Designing a minibinder against a GAF domain-containing protein from Kineosporia

The surface that the binder covers on this Kineosporia protein combines a hydrophobic patch, formed by strands and the C-terminal helix, with a neighbouring rim of charged and aromatic side chains. The binder has 65 residues and three helices. All structures and outcomes here are computed by a predictive model, and real binding may differ.

Target sequence: MCLRTAQRLNSPVALVSLVDEEGQALPGVFGLAEPWLTERWTPLTHSFCQHVVTSGAPFVVTNAHDDPLVAKNLAIMDLGVIAYAGVPLLSDGRVVGALCAIDHKPRVWTDEQVAELSVLSAEVSQQLGRLLRAN

Starting binder sequence: MEEARERFRRLRRAAPLADPEQRRLFRRIAEALEREEDEEEIERAFERMRGFERLVDEFARRVGD

Backbone model:
């Protein structure tokens, strides 16, 4: 999923992120280096995806340095997050995380790109719903 | 103890999907791993989480690249 998302969005990074009050889990990762590939987890200090969960809506950032929600977020330095587009990931109608694309440089995300993220996120959400019903 | 830490990291990949009982078990495992004690308690907690472990493994296969 994450490689497919990165290819479709032409981005160096894509993540499937799950968020709760403890932190951000990364079951799907494309384009991050160590330690994140091994850890597959960050504290909330390193999560842009938490804002998708809080709002229940897409969160789209052209340049993280200019966005008041994330300008102090440690993902800028430690994960190289400068541009971000994230959309809700659902479980039983509840937002539990995000599918996102990330760039290491400023970029504008088009409405078509955000819509494509939403289609891919719906696929992940459907797969999750099937797994939860089967278990 | 190192095997337990690795298993915990795998389960943590979908920890936000855990129900309240599973979250309590996660916390107990994390605390026991930090103390480096109570290996039997850790193993019993993992056994109670086998259903969740299957979910995590399946989801990771579907979203992992």
């Amino acid at each position: 999923m994450c490689l497919r998302t990165a290819q479709r969005l032409n981005s160096p990074v894509a993540l499937v992120s799950l968020v709760d009050e403890e932190g951000q889990a990364l079951p799907g990762v494309f384009g991050l280096a160590e330690p994140w590939l091994t850890e597959r987890w960050t504290p909330l200090t390193h999560s842009f995806c938490q804002h998708v969960v809080t709002s229940g809506a897409p969160f789209v950032v052209t340049n993280a340095h200019d966005d008041p929600l994330v300008a102090k977020n440690l993902a800028i330095m430690d994960l190289g997050v400068i541009a971000y587009a994230g959309v809700p990931l659902l479980s039983d109608g509840r937002v539990v995380g995000a599918l996102c694309a990330i760039d290491h440089k400023p970029r504008v995300w088009t409405d078509e790109q955000v819509a494509e993220l939403s289609v891919l996120s719906a696929e992940v959400s459907q797969q999750l719903g099937r797994l939860l019903r089967a278990n | 103890m190192e095997e337990a830490r690795e298993r915990f990291r795998r389960l943590r990949r979908a920890a936000p999907l855990a129900d309240p009982e599973q979250r309590r078990l996660f916390r107990r495992i994390a605390e026991a791993l930090e103390r480096e004690e109570d290996e039997e308690e850790i193993e019993r907690a993992f056994e109670r989480m086998r259903g969740f472990e299957r979910l995590v493994d399946e989801f990771a296969r579907r979203v992992g690249d």

At the start, the binder's first helix lays P16 and L17 against the target strand around L18, while binder R12 and R13 reach target W41 and R40. Its third helix sets L55, E58, F59, R62 and V63 along the target's C-terminal helix and the surface near target P27. Each candidate is made from the best design so far and compared with it. Substitutions always refer to the binder.

Candidate 1. R13->D and F59->P together decrease predicted affinity sharply, and the model cannot place the binder with confidence. In the first helix, R13 lay against target R40, a like charge, so aspartate might seem a good match. In the third, however, F59 covered target P27, V124, L128 and L131. Proline removes that ring and tends to break helices, making it the likelier cause, though the pair is not separated. The starting design stays.

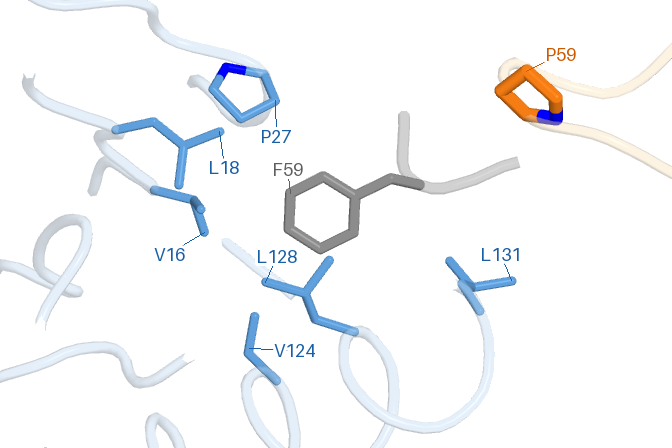
F59->P laid onto the earlier pose near target P27, V124, L128 and L131, with the old side chain gray, the new one orange and target residues blue. In every panel, a dashed line is a polar contact in that particular model; the text goes by what most predictions agree on, which may be fewer bonds.

Candidate 2. With A15->K and D65->E, predicted affinity decreases steeply and no reliable binding position emerges. A15, in the first helix, only grazed target D20, and the terminal D65 brushed target M1, C2, L3 and V29. Such light contacts do not explain the loss. Both substitutions are dropped.

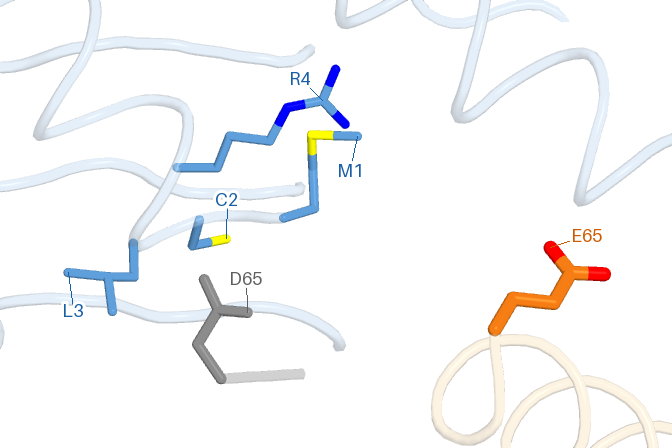
D65->E laid onto the earlier pose beside target M1, C2, L3 and R4.

Candidate 3. R62->V increases predicted affinity. This third-helix arginine rested against target Q127 and L131, but also brought its positive charge close to target R130. Valine keeps only the Q127 contact. Relief of charge repulsion probably outweighs the lost contact with L131, and this becomes the best design so far.

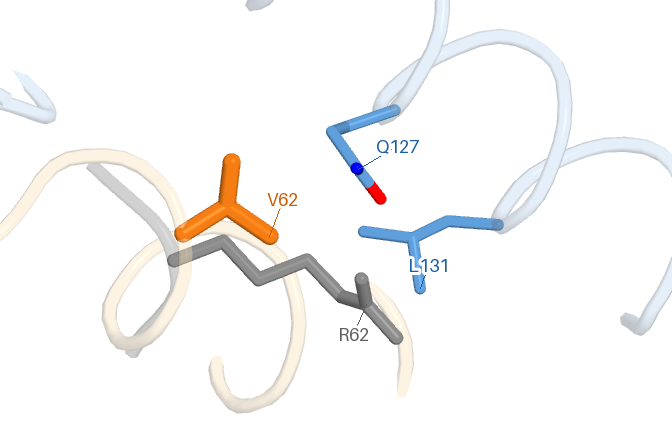
R62->V beside target Q127 and L131.

Candidate 4. R23->K and A30->R, both in the second helix, increase predicted affinity. R23 formed salt bridges with target D20 and E21, and lysine retains the one to D20. Where A30 had no lasting contact, arginine pairs with target E22. Binder R27 now pairs with E22 as well, and binder R9 meets target T38. A row of positive side chains plausibly suits this acidic stretch, although the credit cannot be divided. Both are carried forward.

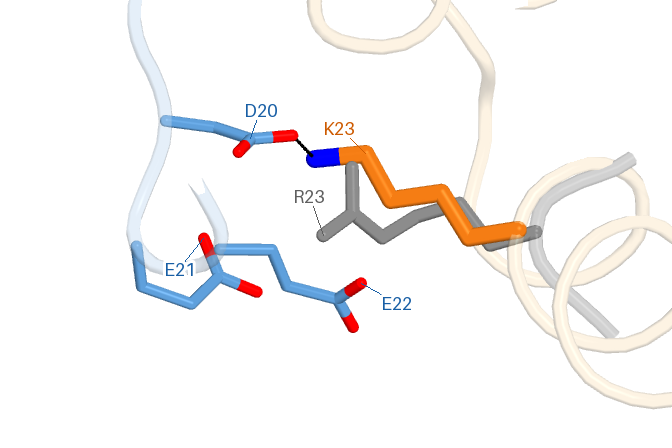
R23->K near target D20, E21 and E22.

Candidate 5. Predicted affinity decreases with A14->F. The first-helix alanine sat lightly by target L18 and A25, whereas phenylalanine presses against target P27. Binder F59 loses P27 and picks up target L132, while binder L17 loses target L128 and binder L55 loses target L132. The new ring appears to compete for space that already served the interface. Alanine stays.

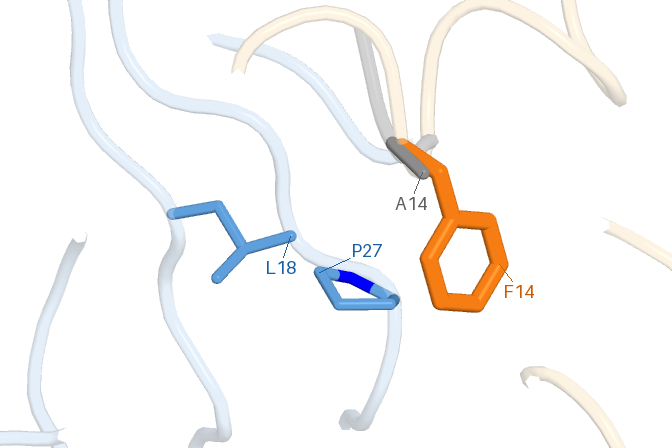
A14->F beside target L18 and P27.

Candidate 6. Combining P16->Y with R30->I produces a large decrease in predicted affinity and leaves the binder's placement uncertain. P16 nestled against target L18, V19, D20 and A25, where a tyrosine may be too bulky. Isoleucine at position 30 cannot maintain the salt bridge to target E22. Either change could be responsible, and neither is kept.

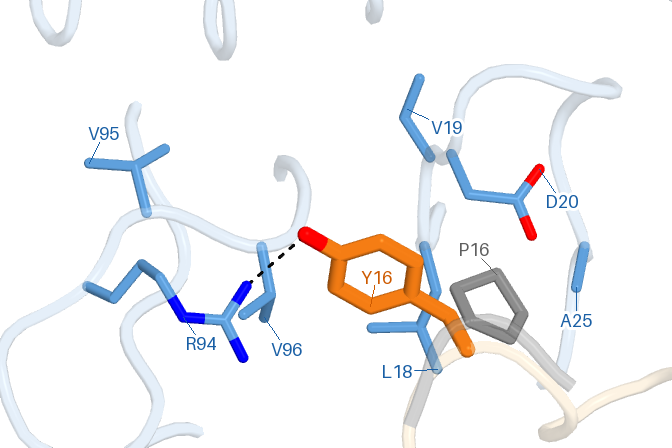
P16->Y with target L18, V19, D20, A25 and R94 to V96.

Candidate 7. R12->I, L17->D and F59->M decrease predicted affinity greatly. R12 had rested on target W41 and held target E39 through a salt bridge and a backbone hydrogen bond, all of which isoleucine loses. L17 had met target L18, V96 and L128, an oily setting poorly suited to aspartate, which makes no stable contact. M59 still reaches the hydrophobic patch, gaining target V16 and L18 but losing L131. The binder shifts, and its E31 ends up near the like charge of target E22. New contacts from binder R24 to target W41 and binder R28 to target D20 evidently do not compensate. The set is discarded.

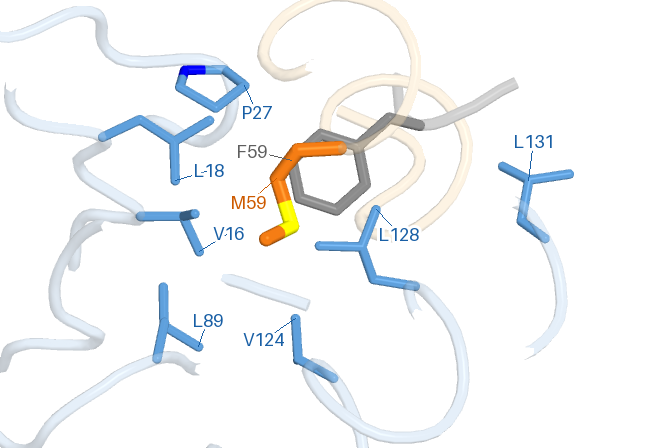
F59->M among target V16, L18, P27, V124, L128 and L131.

Candidate 8. Predicted affinity increases when A4->F, A15->S and I29->L are made together. Position 4 in the first helix and position 29 in the second have no persistent target contact before or after, and S15 skims target D20 just as alanine did. The contacts offer no explanation, though an effect on the binder's own fold is possible. All three enter the best design so far.

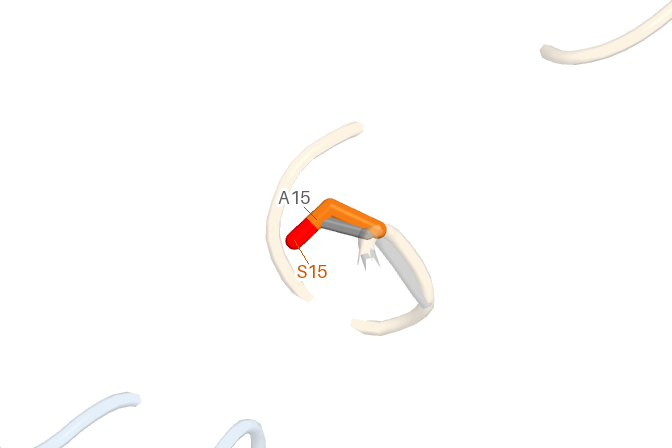
A15->S, with no target residue near enough to be drawn.

Candidate 9. K23->R with E47->R brings a steep decrease in predicted affinity, and the model no longer settles on a complex. K23 paired with target D20, as arginine also did in the starting design, so that reversal looks mild. E47, in the third helix, had no regular contact with the target. The pair is not retained.

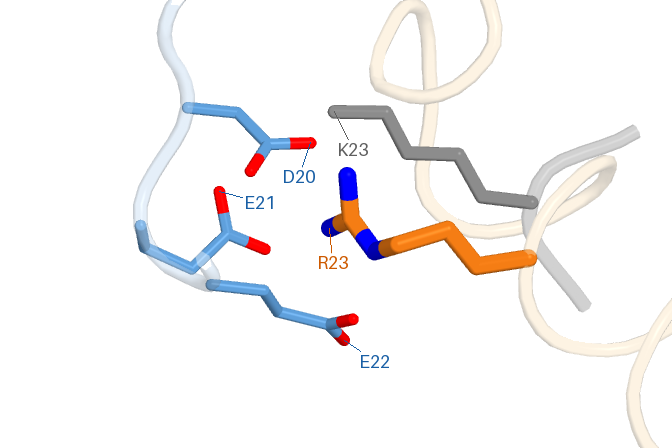
K23->R laid onto the earlier pose near target D20, E21 and E22.

Candidate 10. E47->R alone also decreases predicted affinity sharply, again without a dependable placement. This charge reversal is therefore enough to account for the previous result. Interface contacts do not say why. The glutamate may support the fold or charge balance of an arginine-rich binder, and it stays.

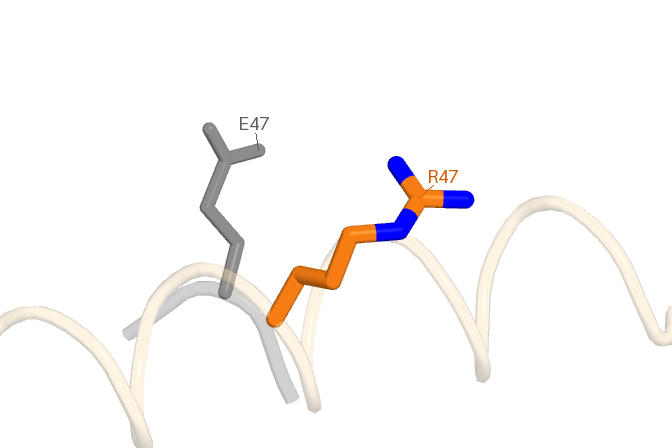
E47->R laid onto the earlier pose, with no target residue close enough to show.

Candidate 11. A14->F and Q22->E leave predicted affinity essentially unchanged. F14 again reaches target P27, and binder L17 again loses target L128. Binder L55 loses target L131 and L132, while binder F59 gains L132 and binder V62 gains L128. Position 22, in the second helix, stays clear of the target with either side chain. The ring seems to redistribute contacts without a net benefit, but the milder outcome than in candidate 5 cannot be assigned to E22 of the binder, since the parent design also differs. Neither is adopted.

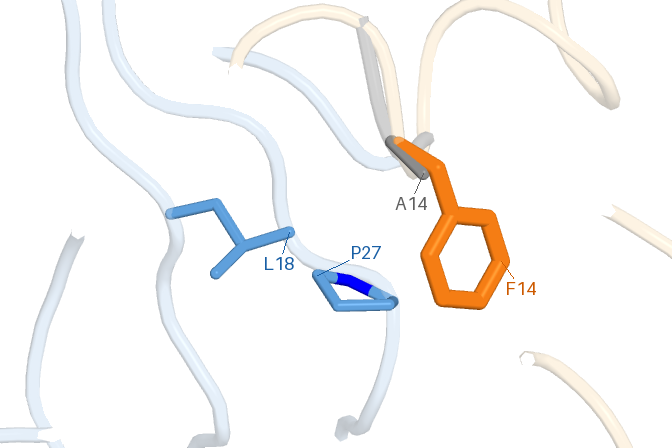
A14->F next to target L18 and P27.

Candidate 12. L17->I and A60->Q increase predicted affinity. Isoleucine preserves leucine's hydrophobic contacts with target L18, V96 and L128. In the third helix, A60 made no sustained contact, whereas the longer, polar glutamine forms a hydrogen bond to the backbone of target P27. That bond is an appealing explanation, but a better fit of isoleucine could also contribute. Both are carried forward.

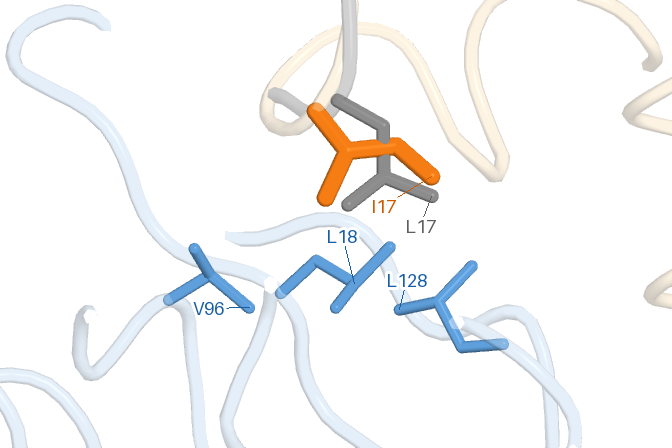
L17->I against target L18, V96 and L128.

Candidate 13. A large decrease in predicted affinity follows P16->M, I17->F and R27->H. Relative to proline, M16 trades target A25 for V96, while F17 gives up V96 and reaches target L132. H27 barely reaches target E22, with which arginine formed a salt bridge. Binder K23 also loses target D20, and binder F59 exchanges target V124 for L18. Larger side chains in the first helix may unseat the second from the acidic stretch, but no single substitution can be blamed. All are dropped.

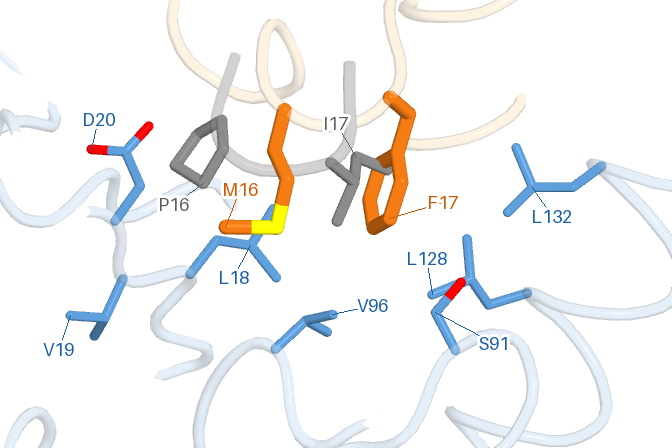
P16->M and I17->F near target L18, V19, D20, V96, L128 and L132.

Candidate 14. P16->M and D65->E decrease predicted affinity. Methionine keeps proline's partners and extends to target G23, Q24 and W41. Yet binder I17 loses target V96, and the salt bridges from binder K23 and R27 to target D20 and E22 disappear. At the binder's tail, D65 had come to pair with target R40, a link that glutamate does not hold despite having the same charge. The best design so far is unchanged.

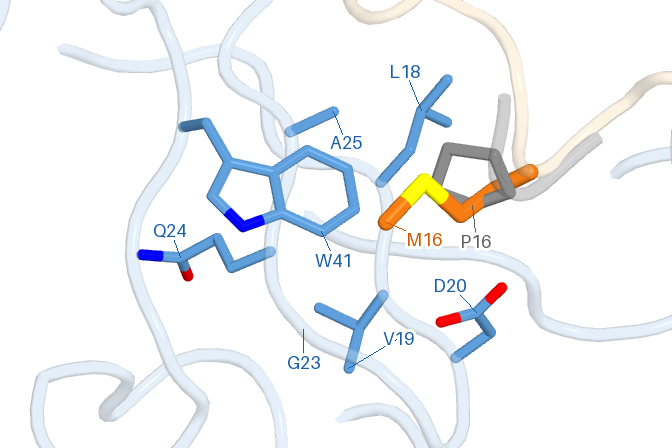
P16->M with target L18, V19, D20, G23, Q24, A25 and W41.

Candidate 15. On its own, P16->L decreases predicted affinity greatly. Leucine still touches target L18, V19 and D20 but trades A25 for V96. Once more, binder I17 loses V96, and binder K23 and R27 lose their salt bridges. Taken with the tyrosine and methionine variants, this suggests that proline's compact shape or fixed backbone lets its neighbours sit properly. Proline stays.

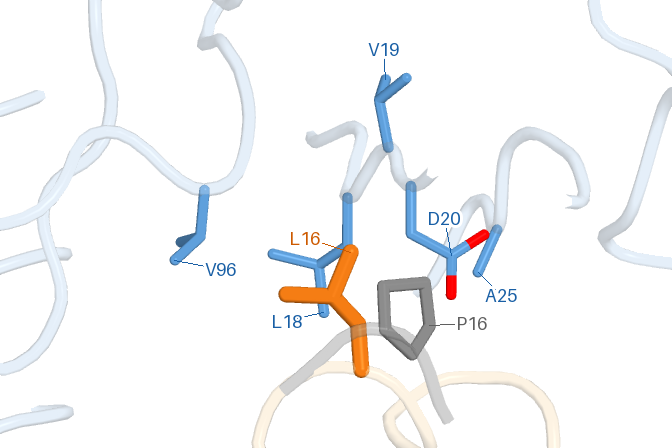
P16->L beside target L18, V19, D20, A25 and V96.

Candidate 16. With A14->F, S15->Y and R30->K, predicted affinity decreases. Y15 goes beyond serine's faint contact with target D20, leaning on target E22 and W41 and hydrogen bonding to E22. The shorter K30, however, loses arginine's salt bridge to E22. F14 again occupies target P27, while binder F59 loses P27 and V124 and binder I17 loses target L128. Those losses seem to outweigh the gains, which include a hydrogen bond from binder D65 to the backbone of target V29. None of the three is kept.

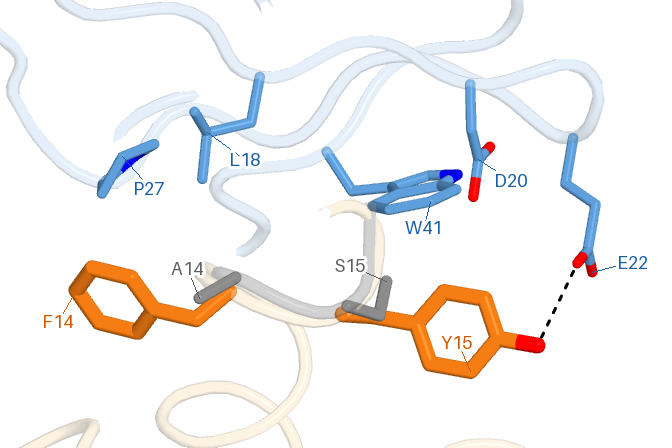
S15->Y and A14->F near target L18, D20, E22, P27 and W41.

The best design overall is candidate 12, which carries A4->F, A15->S, L17->I, R23->K, I29->L, A30->R, A60->Q and R62->V. Its predicted affinity is far higher than that of the starting design, and its interface is modelled with confidence.

Final binder sequence: MEEFRERFRRLRRASPIADPEQKRLFRRLREALEREEDEEEIERAFERMRGFERLVDEFQRVVGD

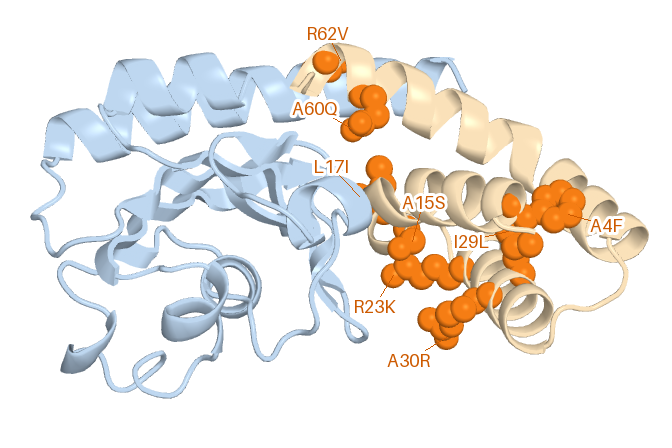
The whole final complex, with the target pale blue, the binder pale orange and the side chains that differ from the start as orange spheres.

On the target's hydrophobic patch, the predictions favor a compact proline at binder position 16, an aliphatic side chain at 17 against target L18, V96 and L128, and phenylalanine at 59 over target P27, V124, L128 and L131, flanked by binder L55 and V63. Near target R130, they favor neutral valine over arginine at binder position 62. Around the rim, the preferred design offers positive side chains at 23, 27 and 30 to target D20 and E22, and arginine at 12 to target E39 and W41. It also has glutamine at 60 for the backbone of target P27 and aspartate at 65 for target R40, although these rim positions were only changed in combination.

The predictions argue against larger side chains at binder position 16 and against arginine at 47, and show no benefit from an aromatic ring at 14. Less directly, they discourage a charge at 17 and proline at 59. In these models, an added contact tends not to pay when it displaces the hydrophobic packing or salt bridges around it.